# An antibody Fv against a secreted protein from Legionellaceae

The starting design is an antibody Fv that lies across a face built mostly of strands on its target, a secreted protein from Legionellaceae. Every structure and binding outcome described here is computed rather than measured.

Target: MKKWMVLAASLMMSNIHAEQSWCGYKDYFRIYSASHPGAVITRGYSDQDVMLQILGPHSFEITDSYQCHAGYALVTVGDDQNNWCVLDIKDGPLINHPVVHASCNGLRYVSTQYDGFNTYSYTIYLD

Starting design: VH: QVQLVQSGAEVKKPGSSVKVSCKASGGDWKRYEFSWVRQAPGQGLEYLGWIIPIVDRAKYNEKFKGRVTITADKSTSTAYMELSSLRSEDTAVYYCARQSIFGFPDYPGGYWGQGTMVTVSS VL: DVVMTQSPLSLPVTLGQPASISCRSSQSLDYQYLPTYLYWFQQRPGQSPRRLIYKVSDRDSGVPDRFSGSGSGTDFTLKISRVEAEDVGVYYCMQDQYSPATFGQGTKLEIK

Modelled complex:
Amino acid sequence: MKKWMVLAASLMMSNIHAEQSWCGYKDYFRIYSASHPGAVITRGYSDQDVMLQILGPHSFEITDSYQCHAGYALVTVGDDQNNWCVLDIKDGPLINHPVVHASCNGLRYVSTQYDGFNTYSYTIYLD
Amino acid sequence: QVQLVQSGAEVKKPGSSVKVSCKASGGDWKRYEFSWVRQAPGQGLEYLGWIIPIVDRAKYNEKFKGRVTITADKSTSTAYMELSSLRSEDTAVYYCARQSIFGFPDYPGGYWGQGTMVTVSS
Amino acid sequence: DVVMTQSPLSLPVTLGQPASISCRSSQSLDYQYLPTYLYWFQQRPGQSPRRLIYKVSDRDSGVPDRFSGSGSGTDFTLKISRVEAEDVGVYYCMQDQYSPATFGQGTKLEIK
Repeated sequence: MKKWMVLAASLMMSNIHAEQSWCGYKDYFRIYSASHPGAVITRGYSDQDVMLQILGPHSFEITDSYQCHAGYALVTVGDDQNNWCVLDIKDGPLINHPVVHASCNGLRYVSTQYDGFNTYSYTIYLD
Repeated sequence: QVQLVQSGAEVKKPGSSVKVSCKASGGDWKRYEFSWVRQAPGQGLEYLGWIIPIVDRAKYNEKFKGRVTITADKSTSTAYMELSSLRSEDTAVYYCARQSIFGFPDYPGGYWGQGTMVTVSS
Repeated sequence: DVVMTQSPLSLPVTLGQPASISCRSSQSLDYQYLPTYLYWFQQRPGQSPRRLIYKVSDRDSGVPDRFSGSGSGTDFTLKISRVEAEDVGVYYCMQDQYSPATFGQGTKLEIK
């Protein structure tokens, strides 16, 4: 579980100003495009410190290594040879805050938004 | 048409390094995966690693990690493979190859450079 | 690493006859929701390798339709329906489903 899942950590820590870090936490991602609904995941690559699993044509998960340090995953998404993105995804400087850098053609990276109350679920918007 | 032109043959001594270049012409080479593969005389093909220039990420076969470095220069459309601490067993033809980073059926791929013979001898 | 095992390693064939090359992986190349990244390459004498087949069965541009690929899981096959003189060379399977990419040992196709 990532460091910002403080609820369980704060119950176990008293009088200590420390952030609890979780290793092996899963981040769930969903890819959404209103303008290109046919865009699907075509390939995935990961750093040795990162486990990437494609869960569906628009969804994948990333599991950090035991040491919770930055690795990366690459996910390619495309509708055709003219409409695609390469998504470079890594843990950000804050735990539970993934950083997405996109290199695209035809498609456009809009944002990555946290899905709310479930732990570590995000939607990547492409336009 | 896409062409991959590699640097010329090299003769090296054990313990030295070699850097092989692979210049891409035609097309948008930056959106492709570039791989390095070698073939010792009379032997099969052995994978060294790859780079995806558009994101500047490289990955290596663990057998060669620590001795191989793969880079790309976007301004000259050139990929590089450097192999250090050369041994006689590193004598081989070194190929660069391009593959599409997308699996779409209508995307052409499978281009290989002409190969670069590297001979390591004392 | 995924070990790719080809058979036969040497394949003498009479012109005009079919040829079949087998490739077996040490673990399944099936991956849910993605294609199987299994390739076949041809290396004619004195030349660089050339991709023939990608994603198990898709022929590359300019590859004659006498070449076909098939298979799933751990078992894959390259077939040549009628061998021609120009088909002489070494054939390699390669997987890129799991890192690192790995090649079979090669199958040398010769004309009897």

Binder residues carry H: for the heavy chain or L: for the light, and unprefixed residues belong to the target. Numbering is sequential along each chain.

CDR-H2 covers Y45, L74, W84 and V86 and pairs a charge with D88, while CDR-H3 reaches T42, T76 and the stretch from G78 to Q81. CDR-L1 follows I54 through P57, and CDR-L3 meets R43. Each design edits the current lead, initially this Fv.

## 1. H:R57F/L:Y31Q

H:R57 in CDR-H2 rests against Y72 and L74 and forms a salt bridge with D88, near the like-charged K90. L:Y31 in CDR-L1 lies against I54 and hydrogen-bonds to its backbone. Against the target, the variant is predicted to perform worse than the current lead, and it is dropped.

H:F57 still meets Y72 and L74 but cannot pair with D88, and L:Q31 disengages. Either loss could be responsible.

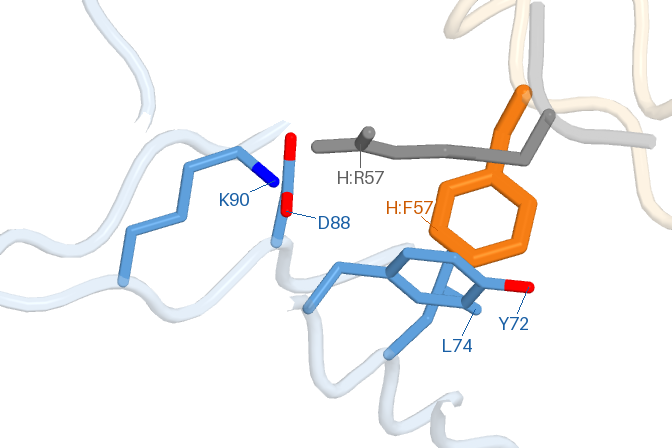
H:R57F, with the old side chain gray, the new one orange, and target residues Y72, L74, D88 and K90 blue. Only one of the repeated predictions is pictured each time, with dashes for its possible hydrogen bonds; a bond that most other predictions lack is treated as absent in the text.

## 2. H:I52L/L:P35A

H:I52 in CDR-H2 leans on Y45, while L:P35 in CDR-L1 makes no lasting contact. The computed reading is that the edits probably make no real difference, so the current lead stands.

H:L52 leaves Y45 and only grazes L74 and V86, which suggests some tolerance in aliphatic shape here.

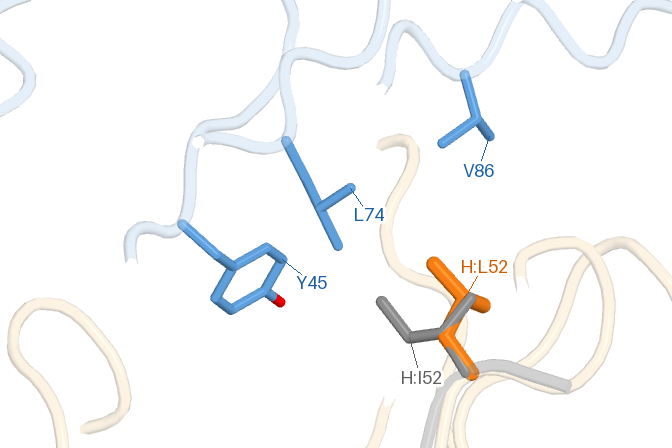
H:I52L with target residues Y45, L74 and V86.

## 3. H:R31K/L:Y37F

H:R31 in CDR-H1 contacts W84 and hydrogen-bonds to the Q81 backbone. L:Y37 in CDR-L1 contacts R43 and hydrogen-bonds to the T42 backbone. Computed against the current lead, the outcome is positive for binding, and both edits are kept.

H:K31 stays on W84 and L:F37 on R43, without those hydrogen bonds, while H:I101 gains contact with T76. Better nonpolar packing may outweigh bonds that water can also supply, though neither edit can be credited alone.

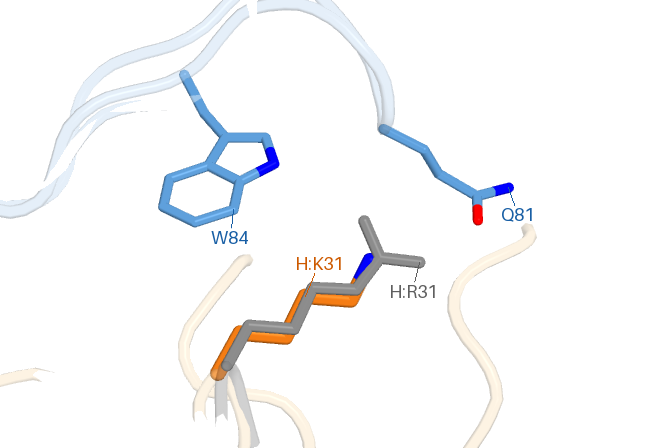
H:R31K with target residues Q81 and W84.

## 4. H:I101D/L:D96L

H:I101 in CDR-H3 sits against T76. L:D96 in CDR-L3 holds R43 through a salt bridge and a backbone hydrogen bond. The variant is predicted to lose much of its affinity and is discarded.

It cannot be placed reliably on the target, so its contacts are unknown. Putting a charge on a largely nonpolar patch and removing the partner of R43 are both plausible costs.

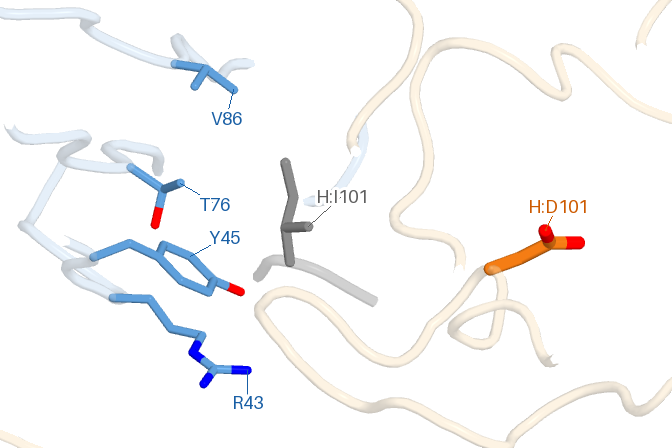
H:I101D, laid onto the earlier design's pose, with target residues R43, Y45, T76 and V86.

## 5. H:K31D/L:D96Y

H:K31 lies along W84, and L:D96 pairs with R43. Versus the current lead, the modelled variant is probably the weaker binder, and it is set aside.

H:D31 still touches W84. L:Y96 keeps the backbone hydrogen bond and rests on R43 and Y45, but the salt bridge is gone. Aromatic contact may be a poor substitute for that pairing, although the charge reversal at H:31 could also contribute.

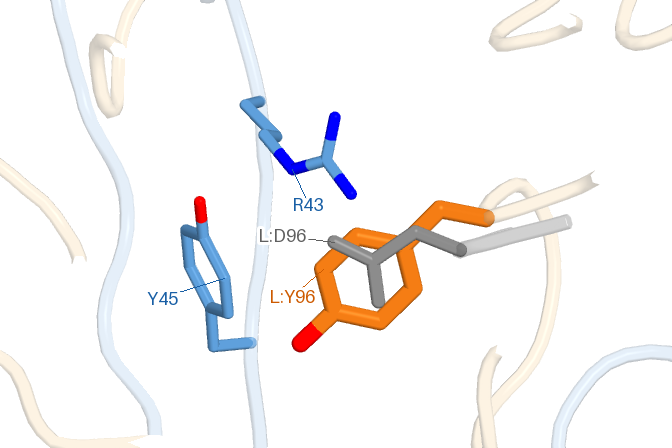
L:D96Y with target residues R43 and Y45.

## 6. H:F102L/L:S99E

H:F102 in CDR-H3 covers T76, W84 and V86, while L:S99 in CDR-L3 has no regular partner. As a variant of the current lead, this design is predicted to be a stronger binder, and it takes over.

H:L102 retains T76 and W84 and adds a backbone hydrogen bond to T42. H:I101 now reaches V86, and H:P105 makes a backbone hydrogen bond to Q81. The smaller leucine may let the loop settle closer. L:E99 only brushes Y45 and S46, but its contribution cannot be separated.

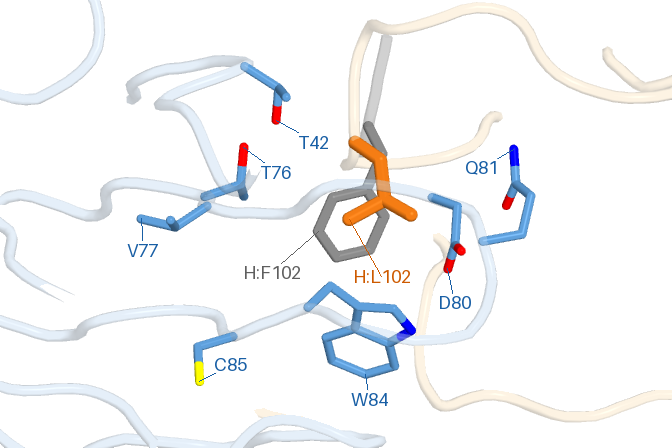
H:F102L with target residues including T42, T76, Q81 and W84.

## 7. H:E33T/H:L102P

H:E33 in CDR-H1 hydrogen-bonds to Y45, and H:L102 engages T42, T76 and W84. The variant is expected to perform worse against the target than the current lead, and it is not kept.

The pose shifts: H:T33 loses touch with the target, and H:P102 leaves the leucine's partners for Y45. Proline restricts the backbone and lacks an amide hydrogen, so it may disturb the seating of CDR-H3.

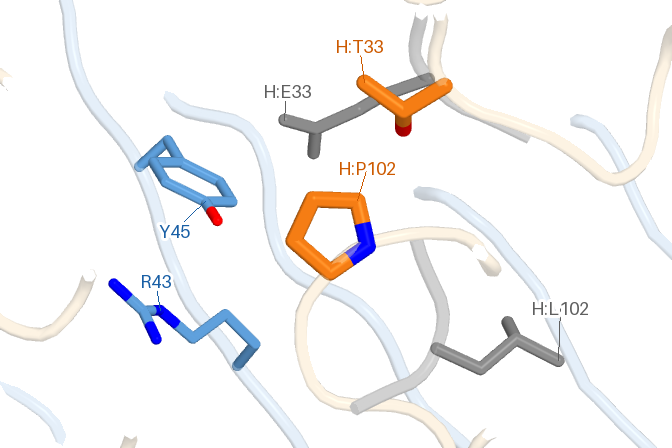
H:L102P and H:E33T with target residues R43 and Y45, the old binder laid onto the new pose.

## 8. H:R57W/L:E99Y

H:R57 spans Y72, L74 and D88, while L:E99 skims Y45 and S46. The computed reading is probably a large loss in affinity, and the current lead stays.

H:W57 spreads over Y45, S46, D47, Y72 and L74 and hydrogen-bonds to Y72, whereas L:Y99 finds no stable partner. Losing the D88 salt bridge may matter, but the contacts do not explain so large a drop.

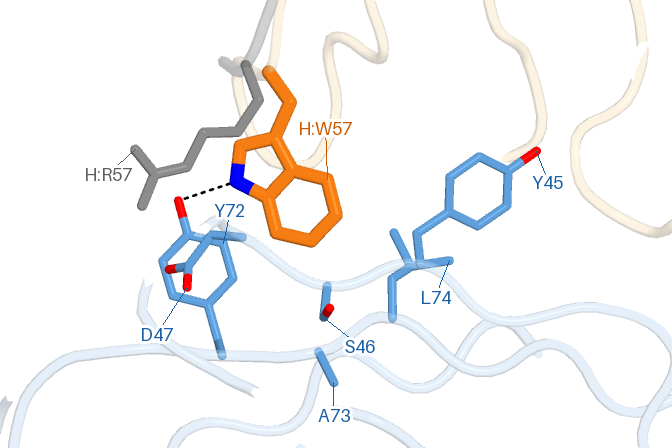
H:R57W with target residues including Y45, D47, Y72 and L74, the old binder laid onto the new pose.

## 9. H:F104L/H:D106G

In CDR-H3, H:F104 lies across T42 and G78 through Q81, and H:D106 just reaches Q81. Computed against the current lead, the outcome is negative for binding, so neither edit is retained.

H:L104 reaches only T42 and G78, H:G106 is disengaged, and H:I101 loses T76. The smaller side chain covers less surface, and glycine may also loosen the loop.

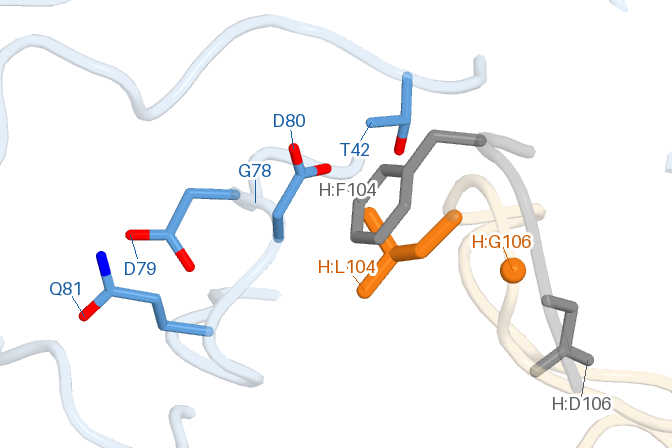
H:F104L and H:D106G with target residues T42 and G78 through Q81.

## 10. H:K31Y/H:I101A

In the current lead, H:K31 contacts W84 and hydrogen-bonds to Q81. H:I101 contacts T76 and V86, with a backbone hydrogen bond to T76. The variant loses a great deal of predicted affinity and is dropped.

No dependable binding arrangement emerges. Alanine may leave a gap over T76 and V86, and tyrosine may crowd W84, but both ideas are conjecture.

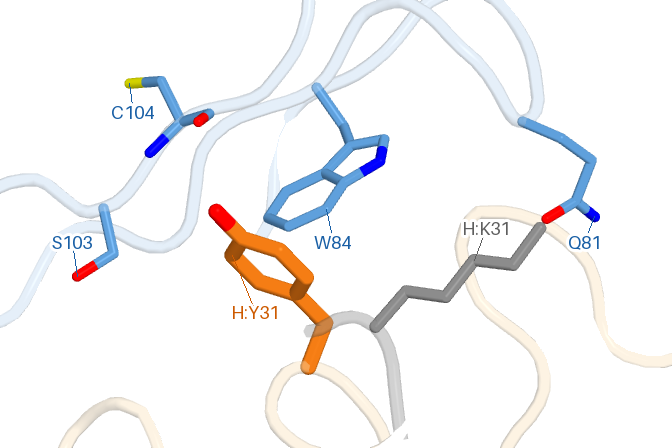
H:K31Y, laid onto the earlier design's pose, with target residues Q81, W84, S103 and C104.

## 11. H:I54S/H:I101M

H:I54 in CDR-H2 rests on W84 and S103, and H:I101 on T76 and V86. Versus the current lead, the modelled variant is probably the weaker binder, and it goes no further.

H:S54 merely grazes S103. H:M101 keeps V86 but gives up T76, and several neighbours release Q81. Less nonpolar cover on W84 and a poorer fit by unbranched methionine are both possible causes.

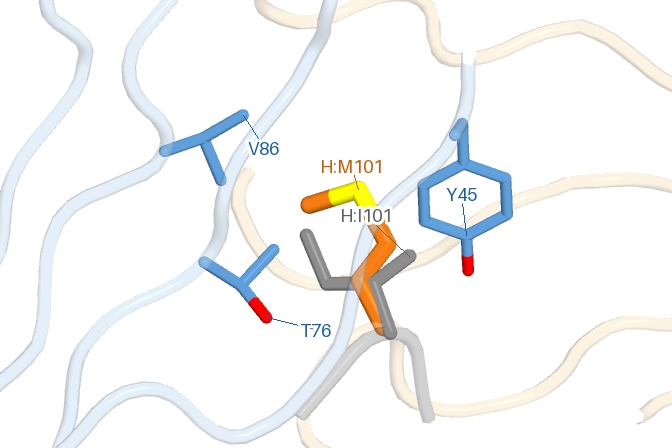
H:I101M with target residues Y45, T76 and V86.

## 12. H:I101T/L:Y33F

H:I101 occupies the T76 and V86 patch, while L:Y33 in CDR-L1 lies over L55, G56 and P57. This variant of the current lead is predicted to be a weaker binder and is left behind.

L:F33 preserves the tyrosine's contacts. H:T101 abandons its patch for a backbone hydrogen bond to Y45, making the smaller, more polar threonine the likelier cause.

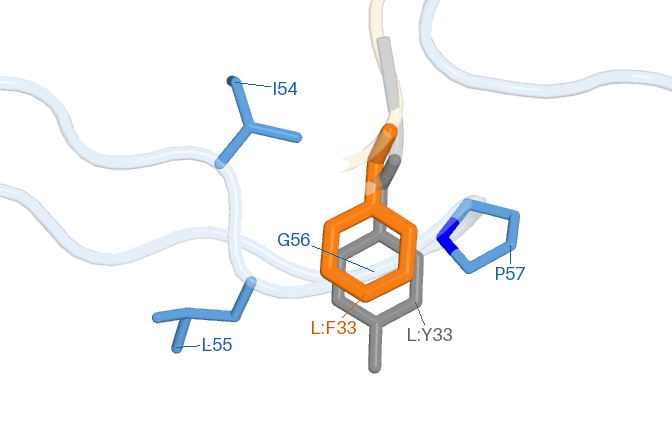
L:Y33F with target residues I54, L55, G56 and P57.

## 13. H:F104N/H:D106G

H:F104 covers T42 and G78 through Q81, with H:D106 at the fringe of Q81. Against the target, the variant is predicted to perform worse than the current lead, which remains.

Neither new residue holds a contact, and H:P105 loses its bond to Q81. As in design 9, losing the aromatic ring may be costly, but both designs include H:D106G, so the cause is not isolated.

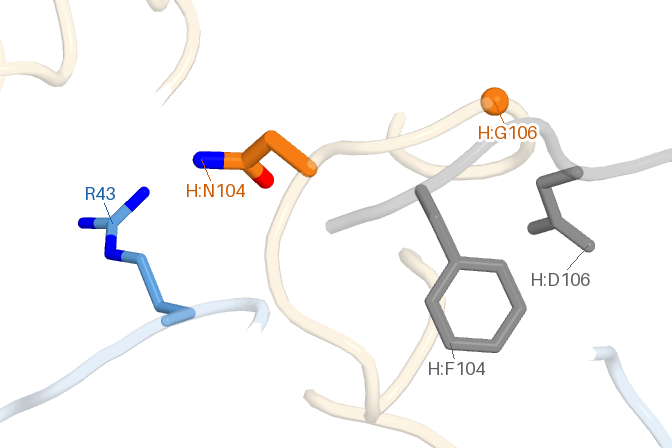
H:F104N and H:D106G with target residue R43, the old binder laid onto the new pose.

## 14. H:E33K/L:D30L

H:E33 hydrogen-bonds to Y45, while L:D30 in CDR-L1 has no persistent contact. The computed reading is probably a gain in affinity, and this design becomes the current lead.

H:K33 lies against Y45, H:A58 gains a backbone hydrogen bond to Y72, and L:L30 remains uninvolved. Lysine's aliphatic stem may suit the Y45 ring. However, its charge sits near R43, and H:K31 loses its bond to Q81, so the contacts explain the gain only partly.

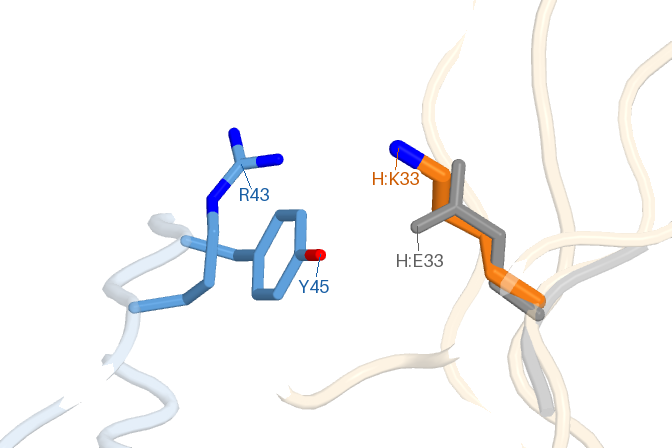
H:E33K with target residues R43 and Y45.

## 15. H:R57V/L:E99Y

H:R57 still contacts Y72 and L74 and pairs with D88, while L:E99 lightly touches Y45 and S46. Computed against the current lead, the outcome is negative for binding, and the edits are dropped.

H:V57 keeps Y72 and L74, L:Y99 is unengaged, and the new contacts of H:K33 with Y45 and H:A58 with Y72 disappear. As with phenylalanine and tryptophan at H:57, the missing salt bridge is a likely cost.

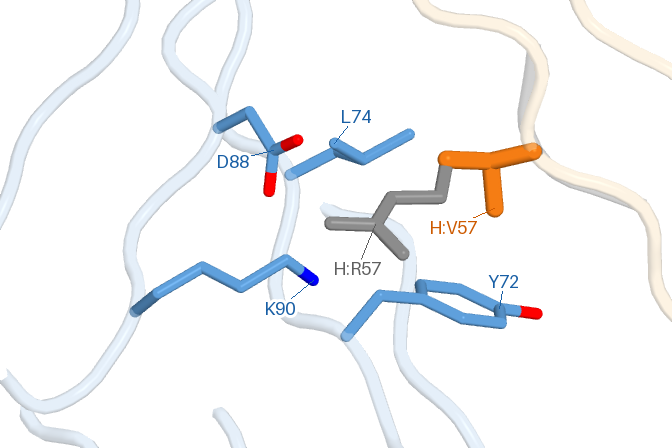
H:R57V with target residues Y72, L74, D88 and K90.

## The resulting design and the target's preferences

The best overall is design 14, which carries H:R31K/H:E33K/H:F102L/L:D30L/L:Y37F/L:S99E. It is predicted to bind far better than the start, through a confidently modelled interface.

Final design: VH: QVQLVQSGAEVKKPGSSVKVSCKASGGDWKKYKFSWVRQAPGQGLEYLGWIIPIVDRAKYNEKFKGRVTITADKSTSTAYMELSSLRSEDTAVYYCARQSILGFPDYPGGYWGQGTMVTVSS VL: DVVMTQSPLSLPVTLGQPASISCRSSQSLLYQYLPTFLYWFQQRPGQSPRRLIYKVSDRDSGVPDRFSGSGSGTDFTLKISRVEAEDVGVYYCMQDQYEPATFGQGTKLEIK

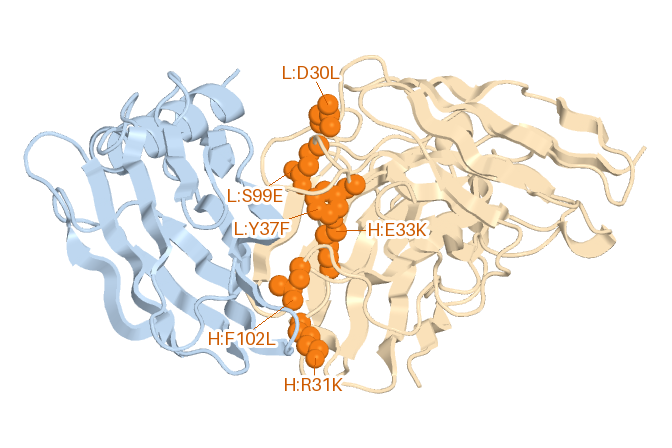
The final complex, with the target pale blue, the binder pale orange, and side chains that differ from the start as orange spheres.

Because the edits come in pairs, preferences at single positions are inferences. Over L74, T76, W84, V86 and S103, the predictions favor branched aliphatic side chains: H:I54, H:V55, H:I101 and H:L102. They also favor keeping the salt bridges from H:R57 to D88 and from L:D96 to R43.

Aromatic rings carry much of the remaining modelled interface, with H:W50 on Y45, H:F104 on T42, L:F37 on R43, and L:Y31 and L:Y33 along I54 through P57. Lysine appears to suit H:31 beside W84 and H:33 beside Y45.

The predictions disfavor designs that trade either salt bridge for nonpolar contact, make H:101 charged, polar, small or unbranched, shrink H:54 or H:104, or put proline at H:102 or glycine at H:106.